Scientist: The site on phosphohistidine phosphatase mixes arginines, lysine and histidines with exposed nonpolar groups. How does a binder make up for the water it strips from so polar a surface? The starting design is a 69-residue minibinder.

Target: MTNTERTLILLRHAKSDWTEFVVDIDRPLAERGRGQAPLAGRWLAGRSGPVDLAIVSPAQRARETWELVSAELATAPPARLDDRVYAASADRLLDVVREVPEDVGTVVLVGHNPGMEVLASHLAGQDVIMRTSGIAEFCVSGPWPELDAATATLRAVGRADGHGLG

Starting binder: DYNRRRRRRIRRLLRRFERRRRNMSPQAIETYRLLRRRFREYERNGGGFEFTDEDYELYDDLLYFLERN

Co-folded model of the target and the binder:
């Protein structure tokens, strides 16, 4: 009964602005995306326990998503930009999460498809769809370096709409 | 494998949109055309080509347009 529960939250960045040409890493959020991200933040704020660490892709759309999400939290956690998360494969993302310090109970990873959706599906053992600003929350039963489908249980998945995940 | 299932899902989405094309805005039709072009390119190149984050945003937008009709 004394297992320390760990929580992994996969968060795909919110809707990007495609109206102007920019170098991809500098692409900002669209107005619709700026509306999506706070709803994800409010959903996270209503969960049990604080977020202890955020790992965020350096892409502007991911940084802006996290800024808007974290503004809704009672306590903003430390956030780290990690270049490996930008346009990462699921395997690369899994490596990043496996390196999370042992004292972190709840980590949010903010990244991109297809890697986020593939990772979420792998950990869940079933197809998971990760839309913009979509969340997949997992309970993790072992230490971060051992994270895999066998240690992860899907607790919630969807996109926040102000009433829950849908 | 997850990639094959995603490819089938995208194909189904494109077919679903095409059936309802007459009810769609010009923006929705443009989104459909872009994703369809990328998907056809992927099929022609047999996996030597990967969908990007942008391609998946087109997918999301198409879903969004279908949900509003």
């Amino acid at each position: 009964m004394t297992n320390t529960e760990r929580t992994l939250i996969l968060l795909r960045h919110a809707k990007s602005d495609w109206t102007e040409f920019v170098v991809d890493i500098d692409r900002p959020l669209a107005e619709r995306g700026r509306g999506q991200a706070p709803l994800a933040g409010r959903w996270l704020a209503g969960r049990s326990g604080p977020v202890d660490l955020a790992i965020v892709s350096p892409a502007q759309r991911a940084r802006e998503t996290w800024e808007l999400v974290s503004a809704e939290l009672a306590t903003a956690p430390p956030a780290r930009l990690d270049d490996r998360v930008y346009a990462a494969s699921a395997d690369r993302l899994l490596d990043v999460v496996r390196e999370v310090p042992e004292d972190v109970g709840t980590v949010v990873l903010v990244g991109h498809n297809p890697g986020m959706e593939v990772l979420a599906s792998h950990l869940a053992g079933q197809d998971v769809i990760m839309r913009t600003s979509g969340i997949a929350e997992f309970c993790v039963s072992g230490p971060w370096p051992e994270l895999d489908a066998a240690t992860a249980t899907l607790r919630a998945v969807g996109r926040a709409d102000g009433h829950g995940l849908g | 494998d997850y990639n094959r299932r995603r490819r089938r899902r995208i194909r189904r989405l494109l077919r679903r949109f095409e059936r309802r094309r007459r009810n769609m805005s010009p923006q929705a039709i443009e989104t459909y055309r872009l994703l369809r072009r990328r998907f056809r390119e992927y099929e022609r190149n047999g996996g030597g080509f990967e969908f990007t984050d942008e391609d998946y945003e087109l997918y999301d937008d198409l879903l969004y347009f279908l949900e509003r009709n």

Colleague: The structures and binding changes are all computed predictions, not measurements. Each variant is compared with the reference, the best design so far.

Scientist: Binder Asp60, in helix 3, forms a salt bridge with target Arg12, rests against Arg131 and hydrogen-bonds to the Thr132 backbone. What does D60T do?

Colleague: The variant is predicted to bind far worse. It has no reliable pose, so its contacts are unknown, but threonine lacks the charge that paired with Arg12.

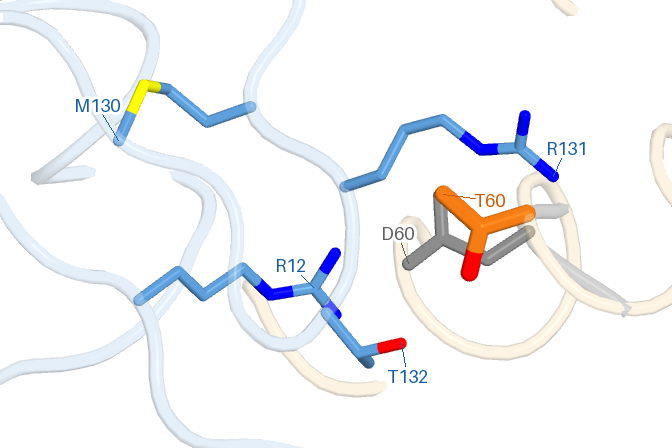
D60T laid onto the reference pose, with the old side chain gray, the new one orange, and target Arg12, Met130, Arg131 and Thr132 blue. Dashes in these pictures mark polar contacts in a single prediction; only those that persist from model to model count as bonds in the text.

Scientist: In the same helix, binder Asp53 pairs with target Arg12 and Arg61 and hydrogen-bonds to His13, His112 and the Asn113 backbone. What about D53A?

Colleague: Predicted binding is worse. Alanine touches only target Trp18, and although binder Arg9 gains a salt bridge to target Asp127, losing the polar network probably costs more.

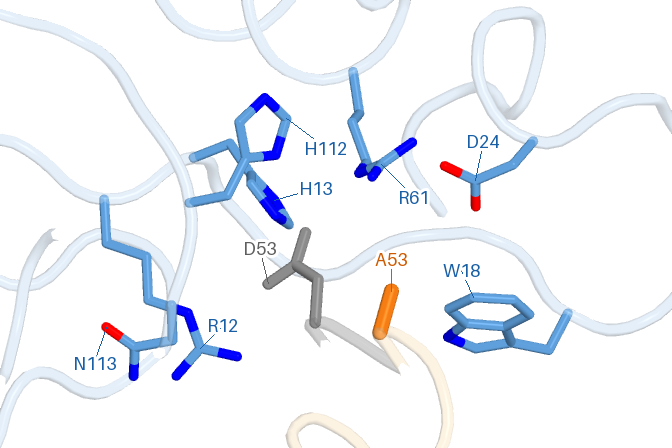
D53A among target Arg12, His13, Trp18, Arg61 and His112.

Scientist: Binder Tyr2, in helix 1, lies against target Val118. How does Y2A fare?

Colleague: It is predicted to bind worse. Alanine keeps no lasting target contact, presumably being too short to cover the valine.

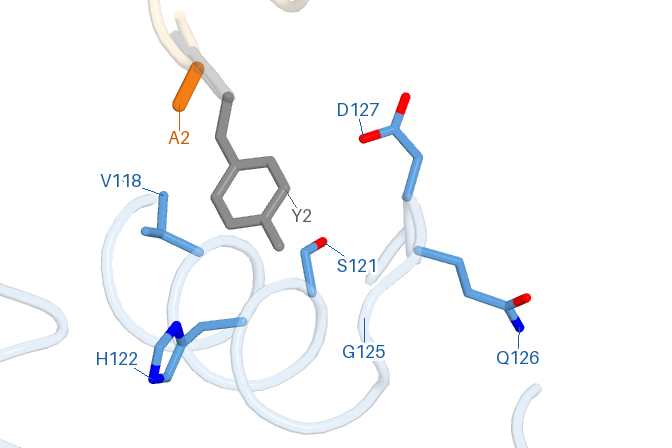
Y2A near target Val118, Ser121 and Asp127.

Scientist: And Y2I, at that same contact with Val118?

Colleague: This is also predicted to bind worse. Isoleucine does reach the valine, but binder Arg5 stops packing against target Asp127. A nonpolar contact alone seems no substitute for tyrosine.

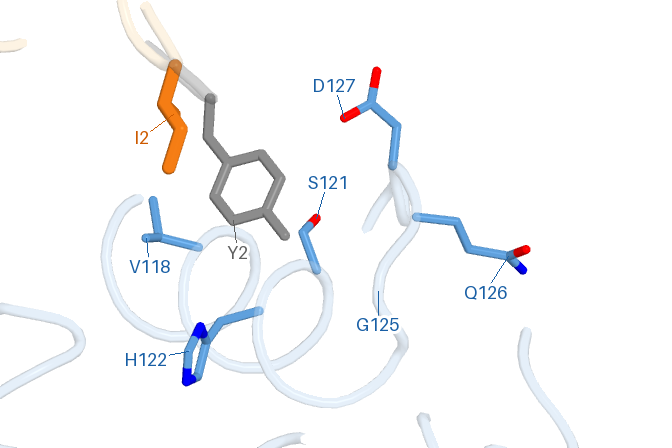
Y2I near target Val118, Ser121 and Asp127.

Scientist: D53E lengthens the binder acid that sits among the target's arginines and histidines. What happens?

Colleague: The prediction is worse binding. Glutamate keeps target His13, His112 and Arg61 and touches Trp18, but loses Arg12 and Asn113. Binder Asp61 also stops packing against target Lys15. The extra methylene probably misplaces the charge.

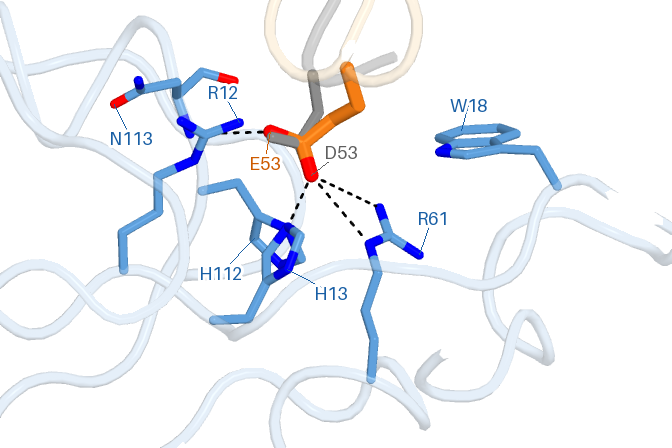
D53E among target Arg12, His13, Trp18, Arg61 and His112.

Scientist: Binder Glu54, in helix 3, leans on target Trp18. What follows from E54H?

Colleague: The variant is predicted to bind better and becomes the reference. Histidine keeps the Trp18 contact, and binder Arg9 gains a salt bridge to target Asp127. A ring may suit the indole better than a carboxylate does.

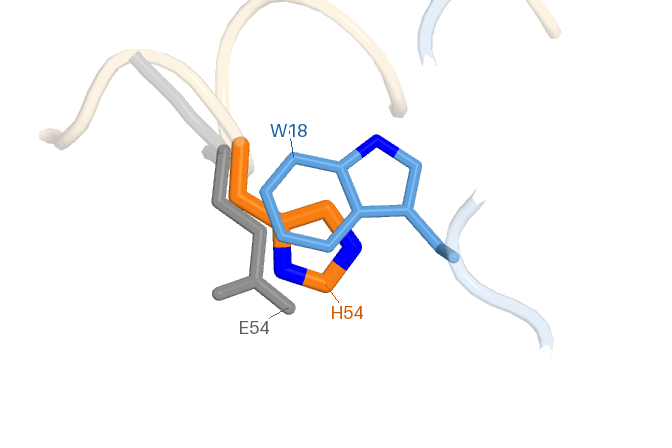
E54H beside target Trp18.

Scientist: Binder Ile10, in helix 1, makes no lasting contact with the target. What about I10F?

Colleague: It is predicted to bind better, so the reference now carries both Phe10 and His54. Phenylalanine has no persistent target contact either, and binder Arg9 loses its bridge to target Asp127. The contacts do not explain the gain.

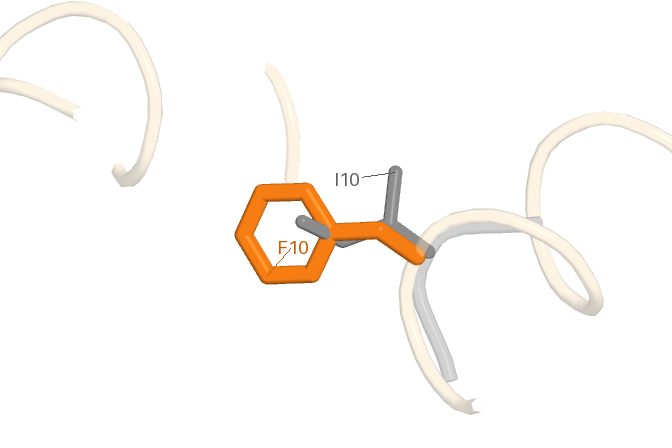
I10F, with no target residue close enough to draw.

Scientist: Binder Asp61, in helix 3, forms salt bridges with target Lys15 and Arg32. How does D61W do?

Colleague: Far worse binding is predicted. Tryptophan still lies against Lys15, but both bridges vanish. Binder Glu57 also stops packing against target Trp18, and binder Asp60 loses a backbone hydrogen bond to target Arg131. Bulk apparently cannot replace charge here.

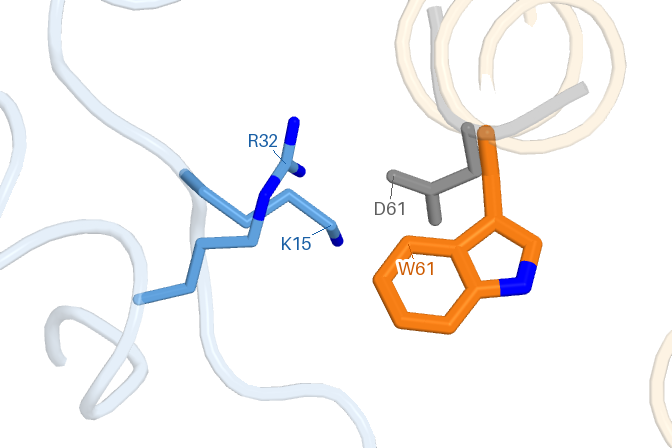
D61W beside target Lys15 and Arg32.

Scientist: Binder His54 rests on target Trp18. What does the replacement H54R bring?

Colleague: Predicted binding is about the same, and His54 stays. Arginine also lies against Trp18, while binder Glu50 meets target Pro114 and binder Asp60 pairs with target Arg131. Its flat guanidinium group may serve as well as the ring.

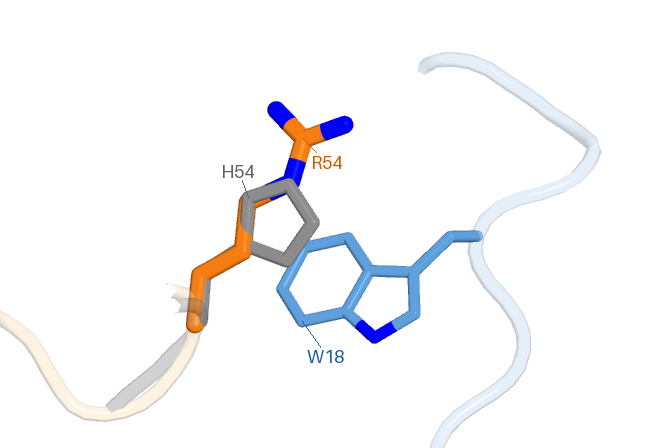
H54R beside target Trp18.

Scientist: Binder Asn23, in helix 1, has no regular partner on the target. And N23S?

Colleague: The variant is predicted to bind much as the reference does and is not kept. Serine finds no partner either, which fits a position outside the interface.

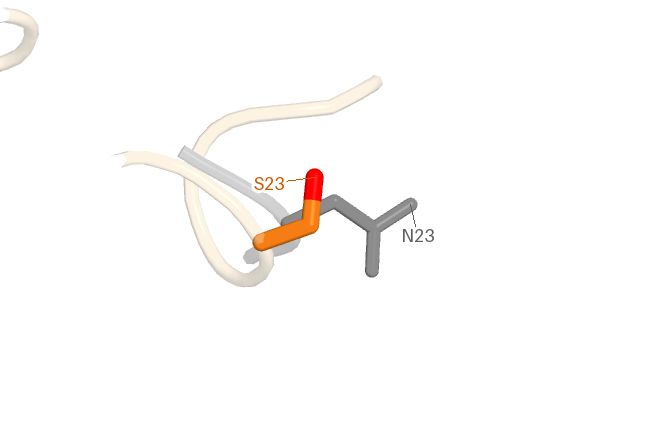
N23S, with no target residue close enough to draw.

Scientist: Binder Arg9, in helix 1, pairs with target Glu117 and lies along Ile129. What comes of R9E?

Colleague: It is predicted to bind worse. Glutamate only grazes Ile129 and cannot pair with another acid. Binder Arg6 picks up a bridge to Glu117, which may soften the loss.

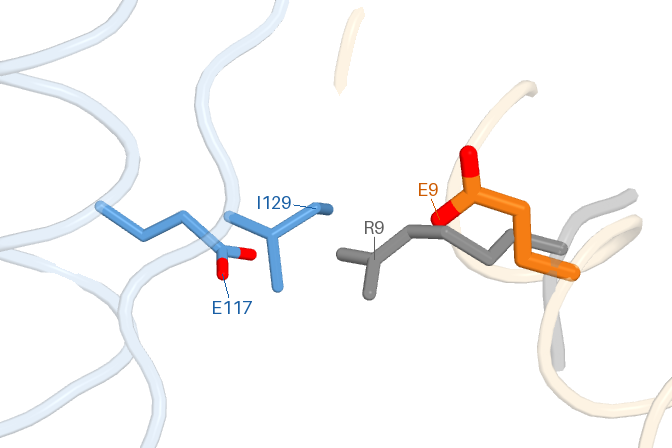
R9E near target Glu117 and Ile129.

Scientist: In the current reference, binder Tyr2 contacts target Val118 and Glu117, hydrogen-bonding to the latter. How does Y2I fare in this setting?

Colleague: Again it is predicted to bind worse. Isoleucine retains only Val118, suggesting that tyrosine's reach and hydroxyl are useful.

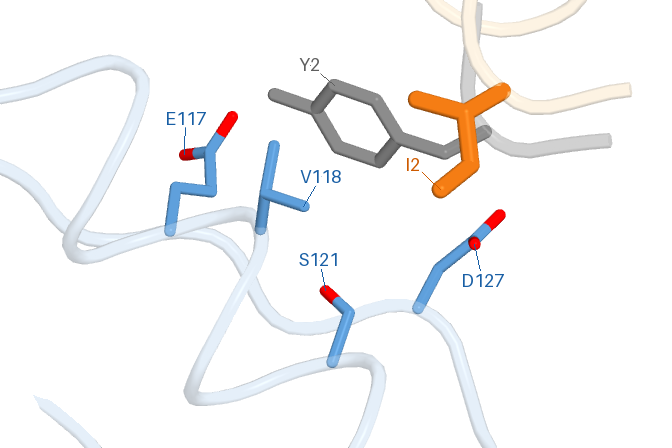
Y2I near target Glu117, Val118, Ser121 and Asp127.

Scientist: Binder Glu57, in helix 3, pairs with target Lys15, hydrogen-bonds to Ser16 and Trp18, and touches Thr132. What about E57D?

Colleague: Binding is predicted to worsen. Aspartate holds Lys15 and Trp18 but loses Ser16 and Thr132, while binder Glu50 gains contact with target Pro114. The shorter acid probably cannot span the same partners.

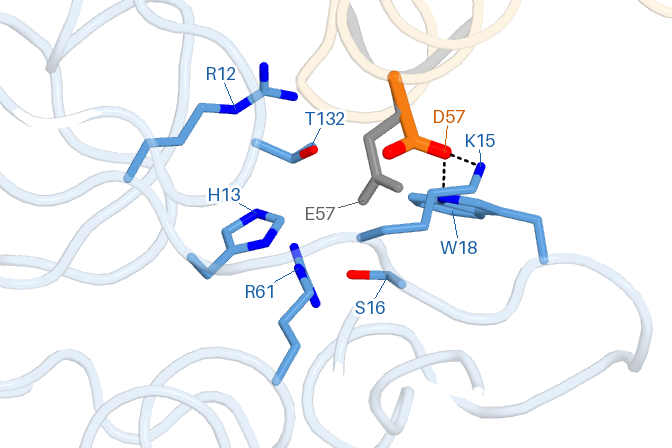
E57D among target Lys15, Ser16, Trp18 and Thr132.

Scientist: R9K puts lysine where binder Arg9 meets target Glu117 and Ile129. What is the result?

Colleague: The variant is predicted to bind far worse. Lysine merely brushes target Asp127 and Ile129, with no bridge to Glu117. Arginine's length and shape seem to matter beyond its charge, though the contacts do not settle why lysine costs more than glutamate.

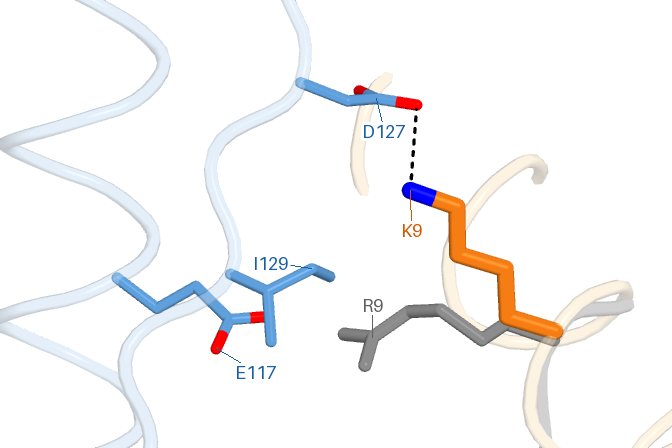
R9K near target Glu117, Asp127 and Ile129.

Scientist: Binder Asp53 still engages target Arg12, Arg61, His13 and His112. What does D53Q do?

Colleague: Predicted binding is far worse. Glutamine gives up those partners for target Trp18 and the Asn113 backbone, and binder Asp60 loses its backbone hydrogen bond to target Arg131. A neutral amide likely leaves the arginines' charge uncompensated.

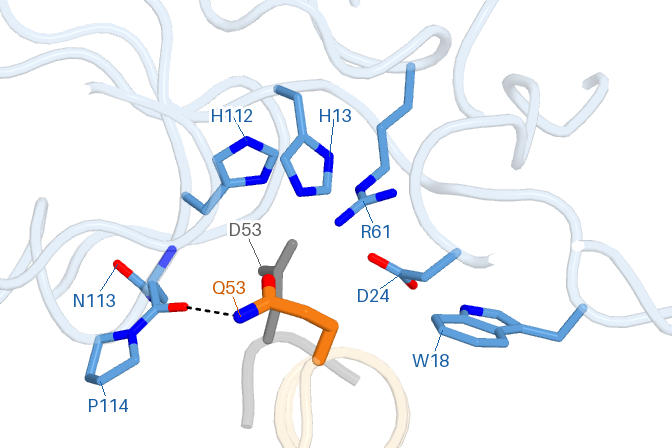
D53Q among target His13, Trp18, Arg61, His112 and Asn113.

Scientist: And D53T, within that same cluster of arginines and histidines?

Colleague: It too is predicted to bind far worse. Threonine makes only glancing contacts there, and binder Asp60 loses its hold on target Arg131 and Thr132. The disruption appears to spread along helix 3. Alanine's milder penalty is against an earlier reference, so the two are not directly comparable.

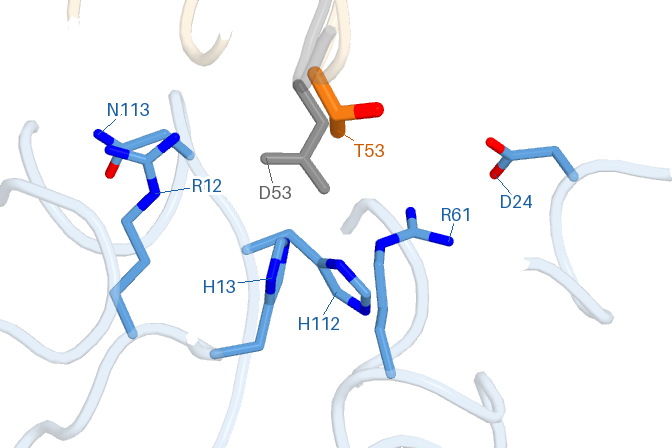
D53T among target Arg12, His13, Arg61, His112 and Asn113.

Scientist: H54D changes the binder histidine lying against target Trp18. How does that go?

Colleague: Worse binding is predicted. Aspartate keeps the Trp18 contact and pairs with target Arg27, but sits close to target Asp24. Binder Glu57 also pairs with Arg27 and loses its hydrogen bond to Trp18. That loss and repulsion from Asp24 may outweigh the new bridges.

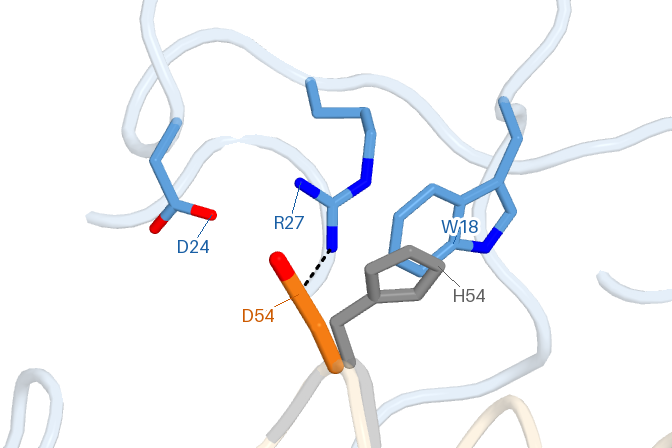
H54D near target Trp18, Asp24 and Arg27.

Scientist: Which design comes out best overall?

Colleague: The one carrying E54H and I10F. It is predicted to bind far better than the start, and its modelled interface is confident.

Final binder: DYNRRRRRRFRRLLRRFERRRRNMSPQAIETYRLLRRRFREYERNGGGFEFTDHDYELYDDLLYFLERN

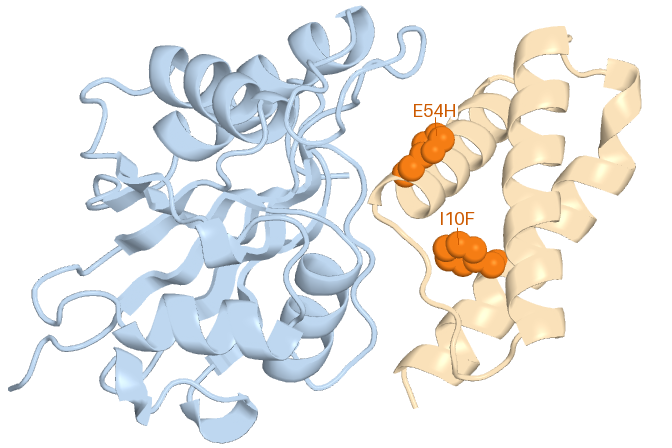
The final complex, with the target pale blue, the binder pale orange, and binder Phe10 and His54 as orange spheres.

Scientist: So what does this target want from a binder?

Colleague: The predictions favor precisely placed acids on binder helix 3: Asp53 among the target's arginines and histidines, Glu57 reaching target Lys15 and Ser16, Asp60 at target Arg12, and Asp61 between target Lys15 and Arg32. On helix 1, they favor Tyr2 and Arg9 against target Glu117, Val118 and Ile129. Binder position 54 does better with histidine or arginine than with an acid beside target Trp18, and phenylalanine is favored at binder position 10 for reasons the contacts leave open.

They argue against neutralizing those key acids or shortening Tyr2 and Arg9. Even replacements that keep the charge are predicted to bind worse at binder positions 9, 53 and 57, so side chains there appear to need the matching length and shape as well.